Researcher: The target is a bacterial plasmid stabilization system protein: MPHLKLVWTPSALLGVQRAYRFLAAKDRAAAQAAVGTIRKYAALLEKFPNAGRPADDLDPEHRELLIPFGASGYVLIYEVHAEIILVLAVRHQKEAGY

The starting antibody Fv is: VH: EVQLVESGGGLVQPGGSLRLSCAASGFTLSNFGTHWVRQAPGKGLEWVASINAYDGRTSYADSVKGRFTISADTSKNTAYLQMNSLRAEDTAVYYCARAIFTLLDPNPKRAAFYIDYWGQGTLVTVSS VL: DIQMTQSPSSLSASVGDRVTITCRASQSIYSSLAWYQQKPGKAPKLLIYSASYLQSGVPSRFSGSRSGTDFTLTISSLQPEDFATYYCQQSYSTPLTFGQGTKVEIK

Modelled complex:
Amino acid sequence: MPHLKLVWTPSALLGVQRAYRFLAAKDRAAAQAAVGTIRKYAALLEKFPNAGRPADDLDPEHRELLIPFGASGYVLIYEVHAEIILVLAVRHQKEAGY
Amino acid sequence: EVQLVESGGGLVQPGGSLRLSCAASGFTLSNFGTHWVRQAPGKGLEWVASINAYDGRTSYADSVKGRFTISADTSKNTAYLQMNSLRAEDTAVYYCARAIFTLLDPNPKRAAFYIDYWGQGTLVTVSS
Amino acid sequence: DIQMTQSPSSLSASVGDRVTITCRASQSIYSSLAWYQQKPGKAPKLLIYSASYLQSGVPSRFSGSRSGTDFTLTISSLQPEDFATYYCQQSYSTPLTFGQGTKVEIK
């Protein structure tokens, strides 16, 4: 079974940048580890597109992947398309809407 | 079902202007990068300009800076290339292209991008 | 700016031959390289992204590899439909730059 290509929208990339900047103000090593963890978990979707669950935002096409990190973690919102996994957002779990 | 359709090419005199359009269908323009790439007759590929339709950020090849303007209208799912002060060396087929972003590179602040769909191209001829 | 030096500029091969095309980047671009195929009168088509990942719908006879700043496109058994011009492109930074192209002709 071919891997689906993991594609990041500009909005999702901004979410990764916000996660980095928030932690880097306190601990640059933790910021790097958070981005690495986000990349590691997102890469699973290439082989396991249904590893996430339907998102709680009522869009039937949206799925979410919970990414544990420290005491909390991140939520990755994505869609499964015929040839790609389209990552729409990355947010900290304690942000509004998670 | 992903399609990019260029239009607006033609014959124009040196110093003239032309506006190219790129109508996108089967995807939302603001979720991807948009590029113009040109190919002079019998020559290789040359990148011209890029736009991120999500935030409006643009970049240009040095050969076209100050003369060309890339833009996008997300409500029409269409990108544009305004070409002013045209020169003979601008003669080429102009392709509109969609780019995807990946985070396969270890740099946490940098996404790599790859053109995964190209339009059919539109010919621009700059000649007296 | 990052220069992409592609070689050879052209080659002739028979159906069934193994064909290799190389690109060298003037600086590290990590694996941020794509390969494109262009047939006469047509737009380019993505074959390989991120140096070694095969685009959906591309036959498995195509493969890509990286060694430092040297990148290789390989066609393991050339088919009649593979005669085309091939381009590499670095996708690490703007300005985006392409190799000069390699025209593959069938004997």
């Amino acid at each position: 079974m071919p891997h689906l290509k993991l594609v990041w929208t500009p909005s999702a990339l901004l979410g990764v940048q916000r996660a980095y900047r928030f932690l880097a103000a306190k601990d640059r090593a933790a910021a790097q580890a958070a981005v690495g963890t986000i990349r590691k978990y997102a890469a699973l979707l290439e082989k396991f597109p249904n590893a996430g669950r339907p998102a709680d935002d009522l869009d039937p096409e949206h799925r979410e992947l919970l990414i544990p990190f420290g005491a909390s973690g991140y939520v990755l919102i994505y869609e499964v398309h015929a040839e790609i996994i389209l990552v729409l957002a990355v947010r900290h779990q304690k942000e509004a809407g998670y | 079902e992903v399609q990019l359709v260029e239009s607006g090419g033609g014959l124009v005199q040196p110093g003239g202007s032309l506006r190219l359009s790129c109508a996108a269908s089967g995807f939302t323009l603001s979720n991807f990068g948009t590029h113009w790439v040109r190919q002079a007759p019998g020559k290789g590929l040359e990148w011209v300009a890029s736009i991120n339709a999500y935030d409006g950020r643009t970049s240009y090849a040095d050969s076209v800076k100050g003369r060309f303007t890339i833009s996008a209208d997300t409500s029409k799912n269409t990108a544009y290339l305004q070409m002013n002060s045209l020169r003979a060396e601008d003669t080429a087929v102009y392709y509109c292209a969609r780019a995807i972003f990946t985070l396969l590179d270890p740099n946490p602040k940098r996404a790599a991008f790859y053109i995964d769909y190209w339009g059919q191209g539109t010919l621009v001829t700059v000649s007296s | 700016d990052i220069q992409m030096t592609q070689s050879p500029s052209s080659l002739s091969a028979s159906v069934g031959d193994r064909v290799t095309i190389t690109c060298r980047a003037s600086q590290s671009i990590y694996s941020s390289l794509a390969w494109y195929q262009q047939k006469p009168g047509k737009a380019p088509k993505l074959l390989i992204y991120s140096a070694s990942y095969l685009q959906s719908g591309v036959p498995s006879r195509f493969s890509g590899s990286r060694s430092g700043t040297d990148f290789t496109l390989t066609i393991s058994s050339l088919q009649p439909e593979d005669f085309a011009t091939y381009y590499c492109q670095q996708s690490y930074s703007t300005p985006l730059t392409f190799g000069q192209g390699t025209k593959v002709e069938i004997k």

Where do they meet?

Modeller: All structures and binding effects here are computed, not measured, and may be mistaken. Numbering is sequential along the heavy chain (HC) and light chain (LC). HC CDR-H3 lies against target strand residues K5, V7 and W8 and helix residues L13, V16 and R39. CDR-H1 reaches target T9, I84 and L86, CDR-H2 covers P10, S11 and L14, and the LC touches K5. Each trial is compared with the reference, the best design so far.

Researcher: The first trial changes HC F to Y at position 32, N to D at 52 and Y to T at 117. F32 packs against target I84 and L86, N52 meets P10, and Y117 hydrogen-bonds to E83. What happens?

Modeller: Computed binding goes down sharply, and no reliable pose emerges. Added polarity beside hydrophobic target residues may be costly, but the three effects cannot be separated.

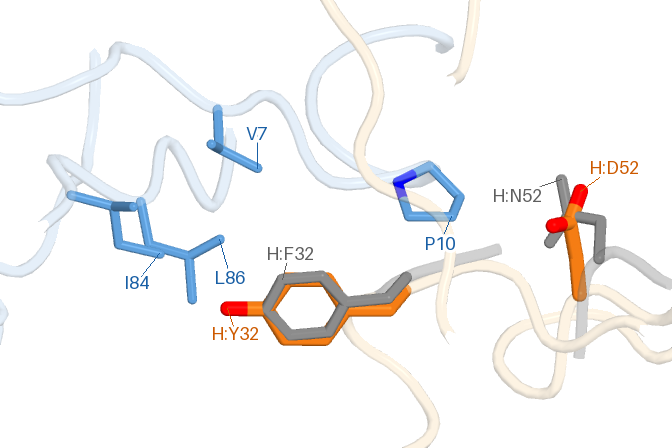
HC F to Y at 32 and N to D at 52 near target P10, I84 and L86, with old side chains gray, new ones orange and target residues blue. In every panel, a dashed line is a polar contact in that particular model; the discussion ignores those that don't recur across predictions.

Researcher: What about HC N to H at position 31 and P to G at 106? N31 rests on target T9, and P106 grazes R39.

Modeller: This scores above the start and becomes the reference. H31 touches target T9 and L86, while G106 makes no lasting contact. HC F32 gains target V7, and HC D105 forms a salt bridge with R39 as HC L103 loses its backbone hydrogen bond there. The larger ring, a more flexible loop, or both may help.

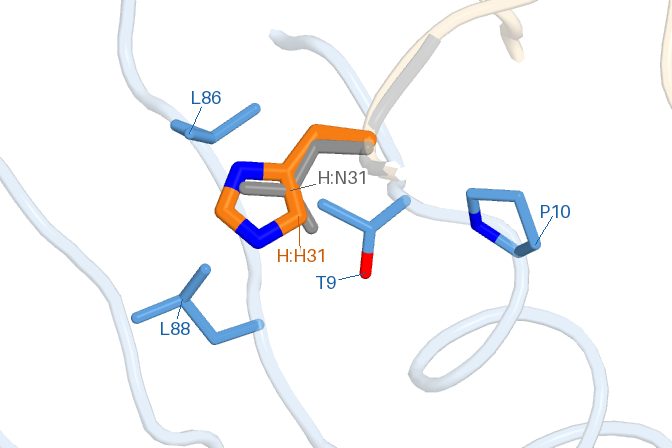
HC N to H at 31, beside target T9, L86 and L88.

Researcher: Next come HC Y to Q at position 54, HC D to G at 105 and LC Y to H at 49. Y54 covers target P10, S11 and L14, D105 pairs with R39, and Y49 lies against K5.

Modeller: They are predicted to diminish binding greatly, leaving the placement uncertain. Altering three separate contacts probably removes too much support.

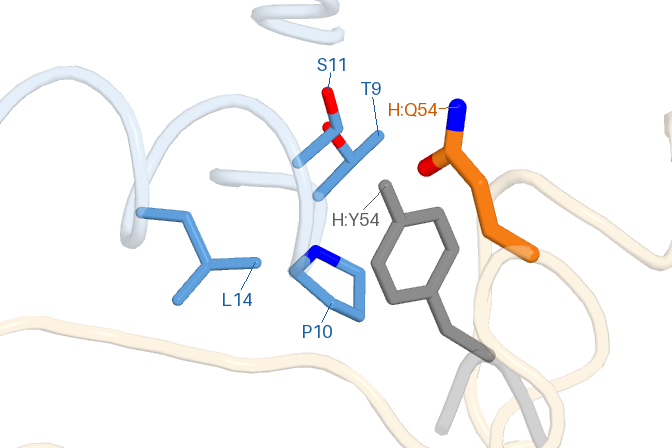
HC Y to Q at 54, near target P10, S11 and L14.

Researcher: And HC I to E at position 100, with LC Y to Q at 49 and S to R at 56? I100 touches target K5 and V7, Y49 meets K5, and S56 brushes E83.

Modeller: That scores far below the reference, without a dependable pose. The new charges look complementary to target K5 and E83, but may not repay the lost nonpolar packing.

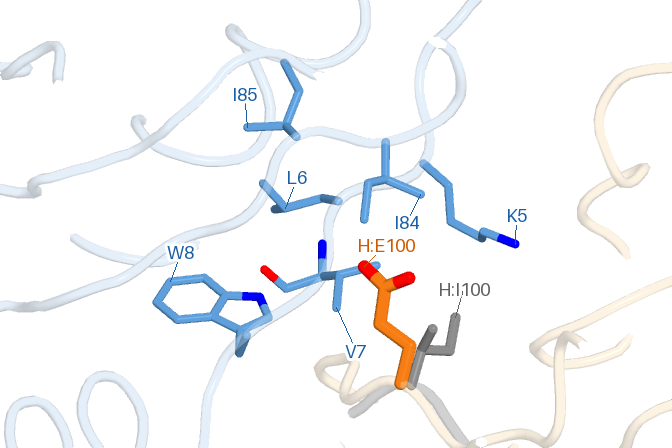
HC I to E at 100, overlaid on the reference pose near target K5 and V7.

Researcher: Take HC Y to H at position 54, on target P10, S11 and L14, and I to V at 100, on K5 and V7.

Modeller: Computed binding goes down a long way. H54 misses target L14, and V100 misses K5, although HC Y114 picks up that lysine. The HC F32 contact with V7 and the R39 salt bridge also disappear. The smaller side chains probably cover too little.

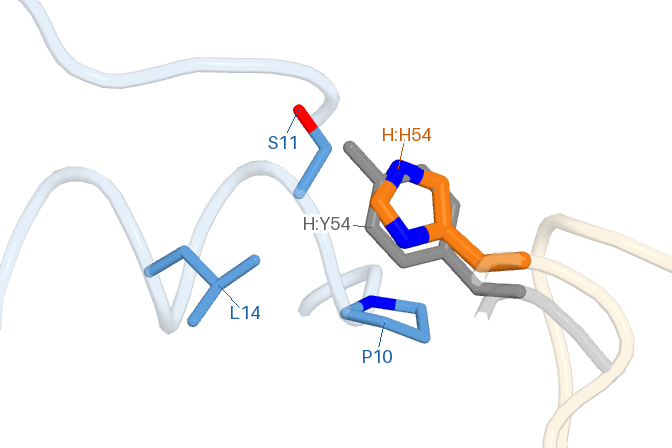
HC Y to H at 54, with target P10, S11 and L14.

Researcher: What of HC R to S at position 57, I to F at 100 and I to F at 115? Only I100 has steady target contacts, with K5 and V7.

Modeller: The set is predicted to boost binding and becomes the reference. F100 keeps both partners, S57 and F115 stay off the target, and HC F32 loses target I84. A broad ring may suit the valine and the lysine's carbon chain, though the other substitutions could contribute.

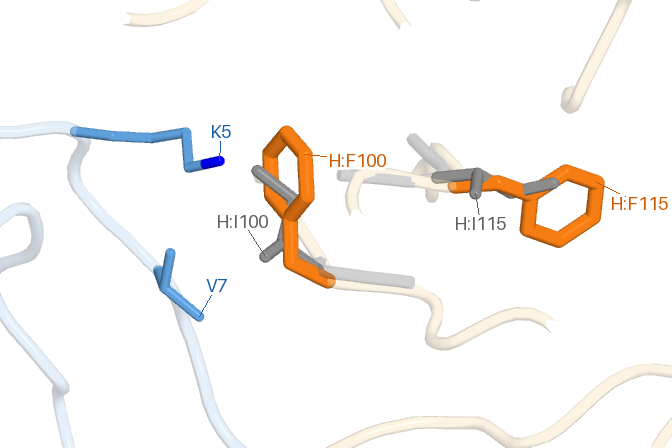
HC I to F at both 100 and 115, with target K5 and V7.

Researcher: Now HC L to I at position 104, HC N to D at 107 and LC T to S at 94. L104 skims target R39, and the others lack steady contacts.

Modeller: Computed binding goes up, so all three carry forward. Their own contacts are unchanged, while LC S56 gains a hydrogen bond to target E83. The contacts leave the cause unclear.

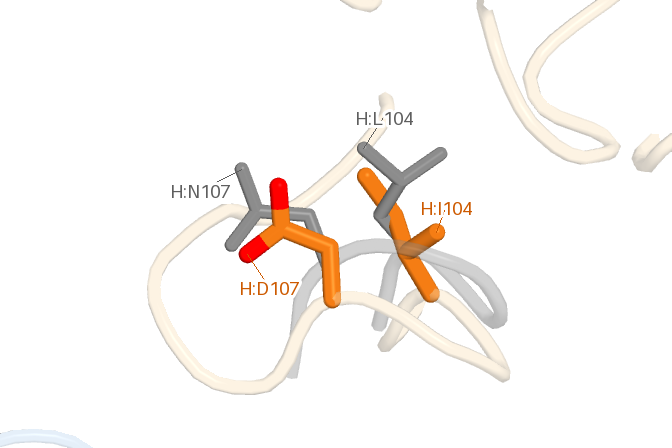
HC L to I at 104 and N to D at 107, with no target residue near enough to draw.

Researcher: How about HC T to S at position 102 and A to R at 111? T102 lightly touches target L6 and W8, and A111 sits against L13.

Modeller: The pair scores well below the reference. S102 only grazes W8, and R111 still meets L13. HC K109 loses target Y20, and the E83 hydrogen bond goes. A bulky, charged residue beside leucine may displace the loop.

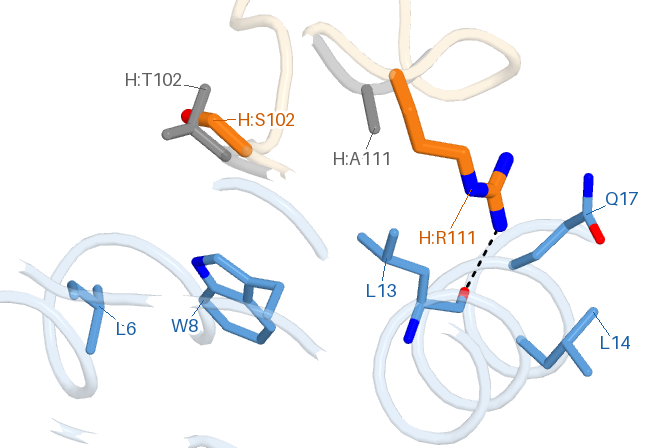
HC T to S at 102 and A to R at 111, near target L6, W8 and L13.

Researcher: Consider HC S to W at position 30, HC P to L at 108 and LC Y to D at 49. S30 brushes target P10, P108 packs against Y20 and V35, and Y49 meets K5.

Modeller: Computed binding goes down steeply, with no trustworthy pose. Crowding at 30, lost proline rigidity or the missing tyrosine ring could each matter.

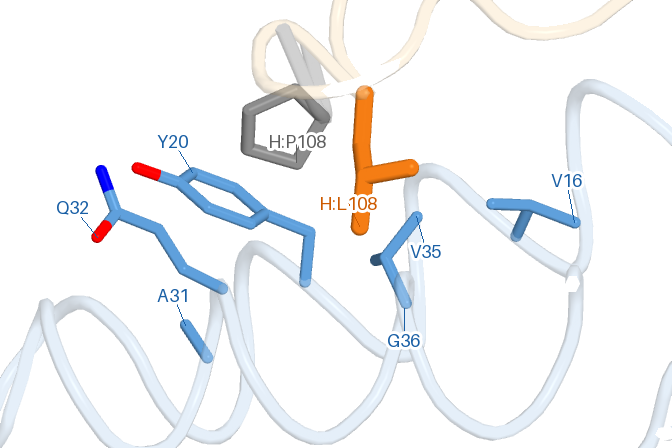
HC P to L at 108, overlaid on the reference pose near target Y20 and V35.

Researcher: And HC L to I at position 103 with D to V at 116? L103 contacts target W8 and R39, and D116 forms a salt bridge with K5.

Modeller: These are predicted to diminish binding severely, and the pose is unresolved. Valine cannot pair with lysine's charge, and isoleucine's earlier branching may fit poorly.

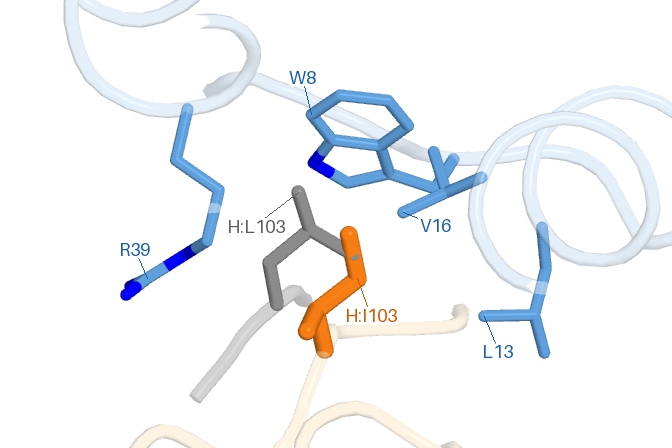
HC L to I at 103, near target W8 and R39.

Researcher: What follows from HC S to I at position 30, T to I at 102 and I to G at 104? They lightly touch target P10, L6 with W8, and R39, respectively.

Modeller: The variant scores below the reference. Those light contacts persist, but HC F32 loses target V7, HC K109 loses Y20, and LC S56 loses E83. That suggests an indirect shift in fit.

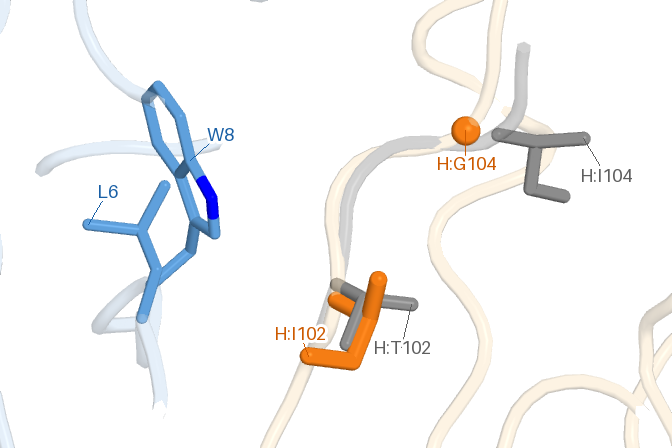
HC T to I at 102 and I to G at 104, with target L6 and W8.

Researcher: Suppose HC F returns to I at position 100, with L to E at 103 and P to S at 108. These contact target K5 and V7, W8 and R39, and Y20 and V35, respectively.

Modeller: Computed binding goes down heavily. I100 keeps its partners, but E103 only skims W8 and S108 moves to V16. Despite new packing elsewhere, HC F101 loses target P10 and the R39 salt bridge breaks. Polar replacements seem ill suited to this greasy face.

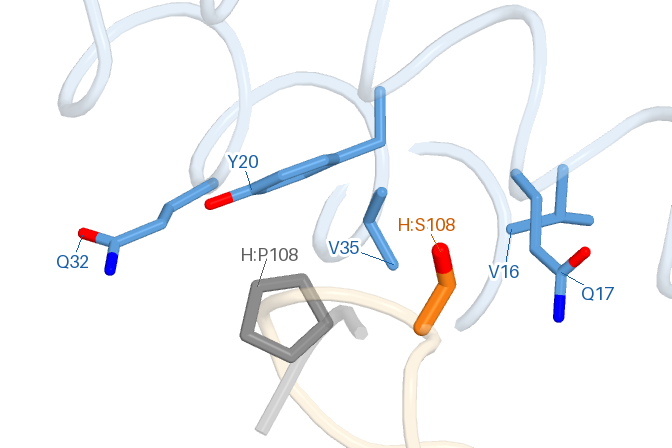
HC P to S at 108, among target V16, Y20 and V35.

Researcher: Then HC F to Y at position 100, I to V at 104 and P to Y at 108? F100 lies on target K5 and V7, I104 grazes R39, and P108 meets Y20 and V35.

Modeller: This scores far below the reference and has no convincing pose. Tyrosine may be too bulky at 108, though no substitution is isolated.

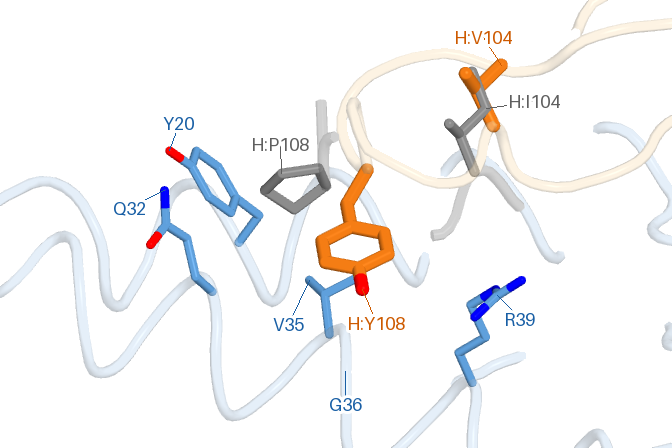
HC P to Y at 108 and I to V at 104, near target Y20, V35 and R39.

Researcher: What about HC F to L at position 101, L to M at 103 and A to Y at 111? F101 packs against target W8, P10 and L13 and shares a backbone hydrogen bond with W8. L103 touches W8 and R39, and A111 touches L13.

Modeller: A large drop in binding is predicted. L101 keeps the hydrogen bond but packs only against L13. M103 adds V16, and Y111 stays on L13. Lost aromatic coverage or crowding at 111 may be responsible.

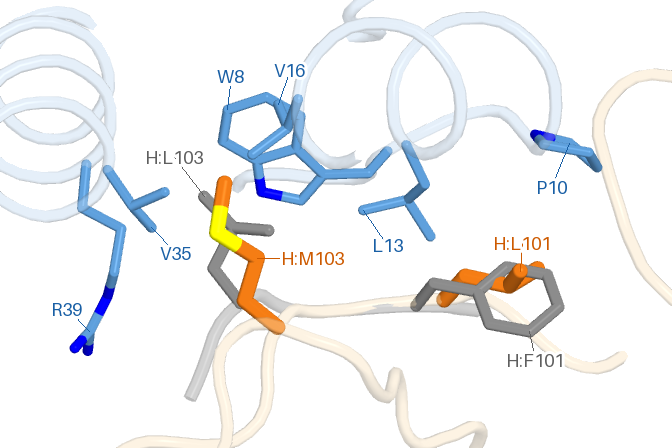
HC F to L at 101 and L to M at 103, around target W8, P10 and L13.

Researcher: Next are HC H to Y at position 31, P to I at 108 and K to Y at 109. H31 now touches target T9, L86 and L88, P108 meets Y20 and V35, and K109 meets Y20.

Modeller: Computed binding goes down. All three keep their partners, with I108 adding target Q32 and Y109 adding Q17, while HC F32 loses V7. The wider contact does not explain the decline, but loop shape might.

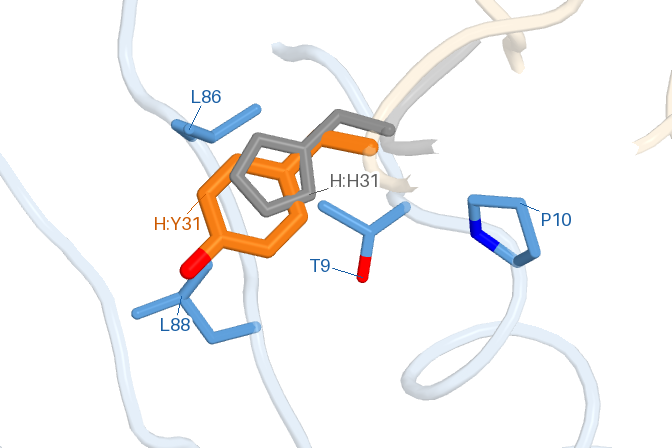
HC H to Y at 31, beside target T9, L86 and L88.

Researcher: And HC D to N at position 105 with P to G at 108? D105 forms the salt bridge to target R39, and P108 rests on Y20 and V35.

Modeller: They score well below the reference. N105 and the HC L103 backbone hydrogen-bond to R39, while G108 only brushes V35. Neutral hydrogen bonds apparently cannot offset losing both the charge pair and the proline.

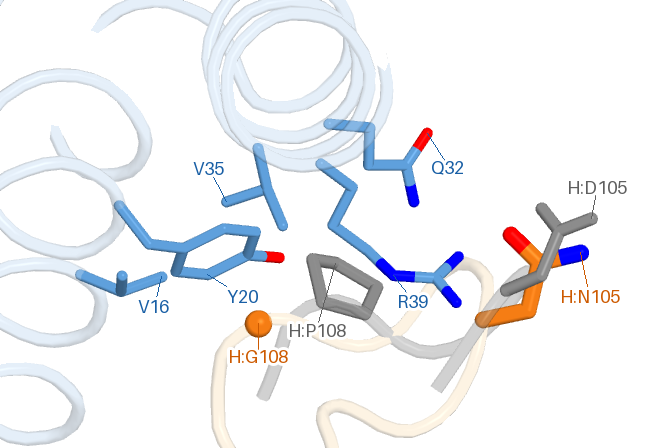
HC D to N at 105 and P to G at 108, with target Y20, V35 and R39.

Researcher: Take HC Y to N at position 54, F to S at 100 and D to G at 105. Y54 covers target P10, S11 and L14, F100 covers K5 and V7, and D105 pairs with R39.

Modeller: Computed binding goes down drastically, with no secure placement. Removing two rings and a charge probably strips away too much interface.

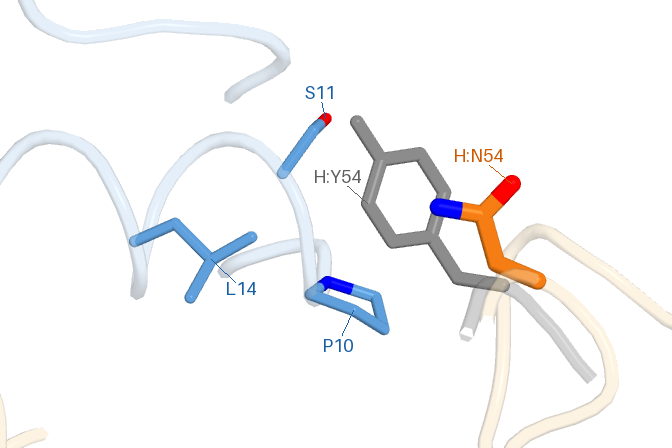
HC Y to N at 54, overlaid on the reference pose near target P10, S11 and L14.

Researcher: How about HC Y to W at position 54, HC L to V at 103 and LC Y to Q at 49? These contact target P10, S11 and L14, then W8 and R39, then K5.

Modeller: The combination is predicted to diminish binding greatly, and its pose is uncertain. Tryptophan may fit differently, valine has less reach, and glutamine offers lysine no ring.

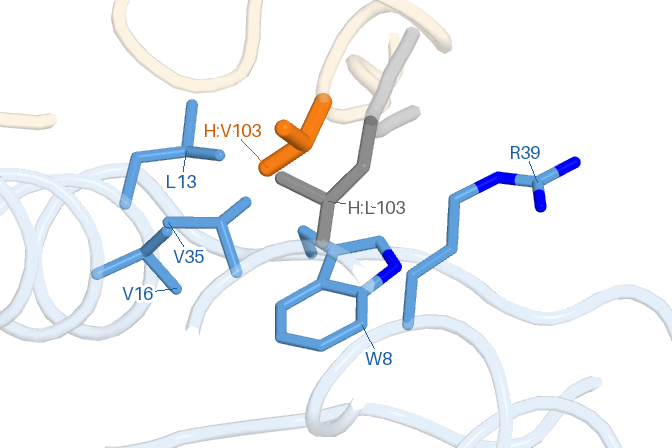
HC L to V at 103, overlaid on the reference pose near target W8 and R39.

Researcher: Which design is best overall?

Modeller: The reference from the seventh trial scores far above the start, with a confidently predicted interface. It carries HC H31, S57, F100, I104, G106, D107 and F115, plus LC S94.

Its sequence is: VH: EVQLVESGGGLVQPGGSLRLSCAASGFTLSHFGTHWVRQAPGKGLEWVASINAYDGSTSYADSVKGRFTISADTSKNTAYLQMNSLRAEDTAVYYCARAFFTLIDGDPKRAAFYFDYWGQGTLVTVSS VL: DIQMTQSPSSLSASVGDRVTITCRASQSIYSSLAWYQQKPGKAPKLLIYSASYLQSGVPSRFSGSRSGTDFTLTISSLQPEDFATYYCQQSYSSPLTFGQGTKVEIK

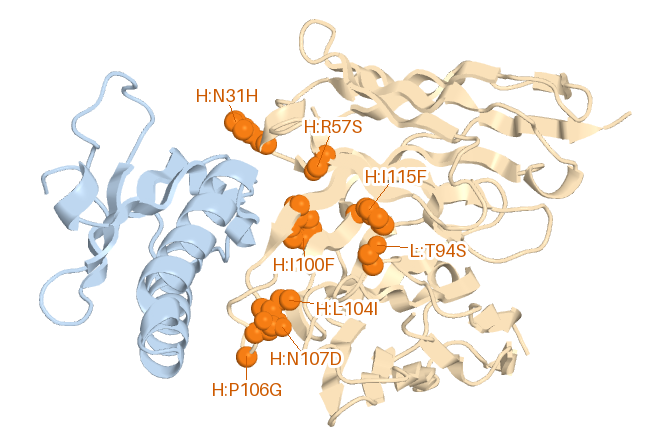
The final complex, with the target pale blue, the binder pale orange and side chains differing from the start as orange spheres.

Researcher: What does this target want from a binder?

Modeller: The predictions favor rings over its nonpolar surfaces: HC H31 on target T9, L86 and L88, HC F32 and F100 on V7, HC Y54 on P10 and L14, and HC F101 on W8, P10 and L13. They also favor HC L103 against target W8, compact HC P108 against Y20 and V35, and small HC A111 beside L13.

The target's charges have matching partners: HC D105 for R39, HC D116 with LC Y49 and Q55 for K5, and LC S56 for E83.

The predictions argue against shrinking those rings, making the packing residues polar, removing either aspartate, replacing HC P108 or enlarging HC A111. Because substitutions always come in groups, each single-position preference remains an inference.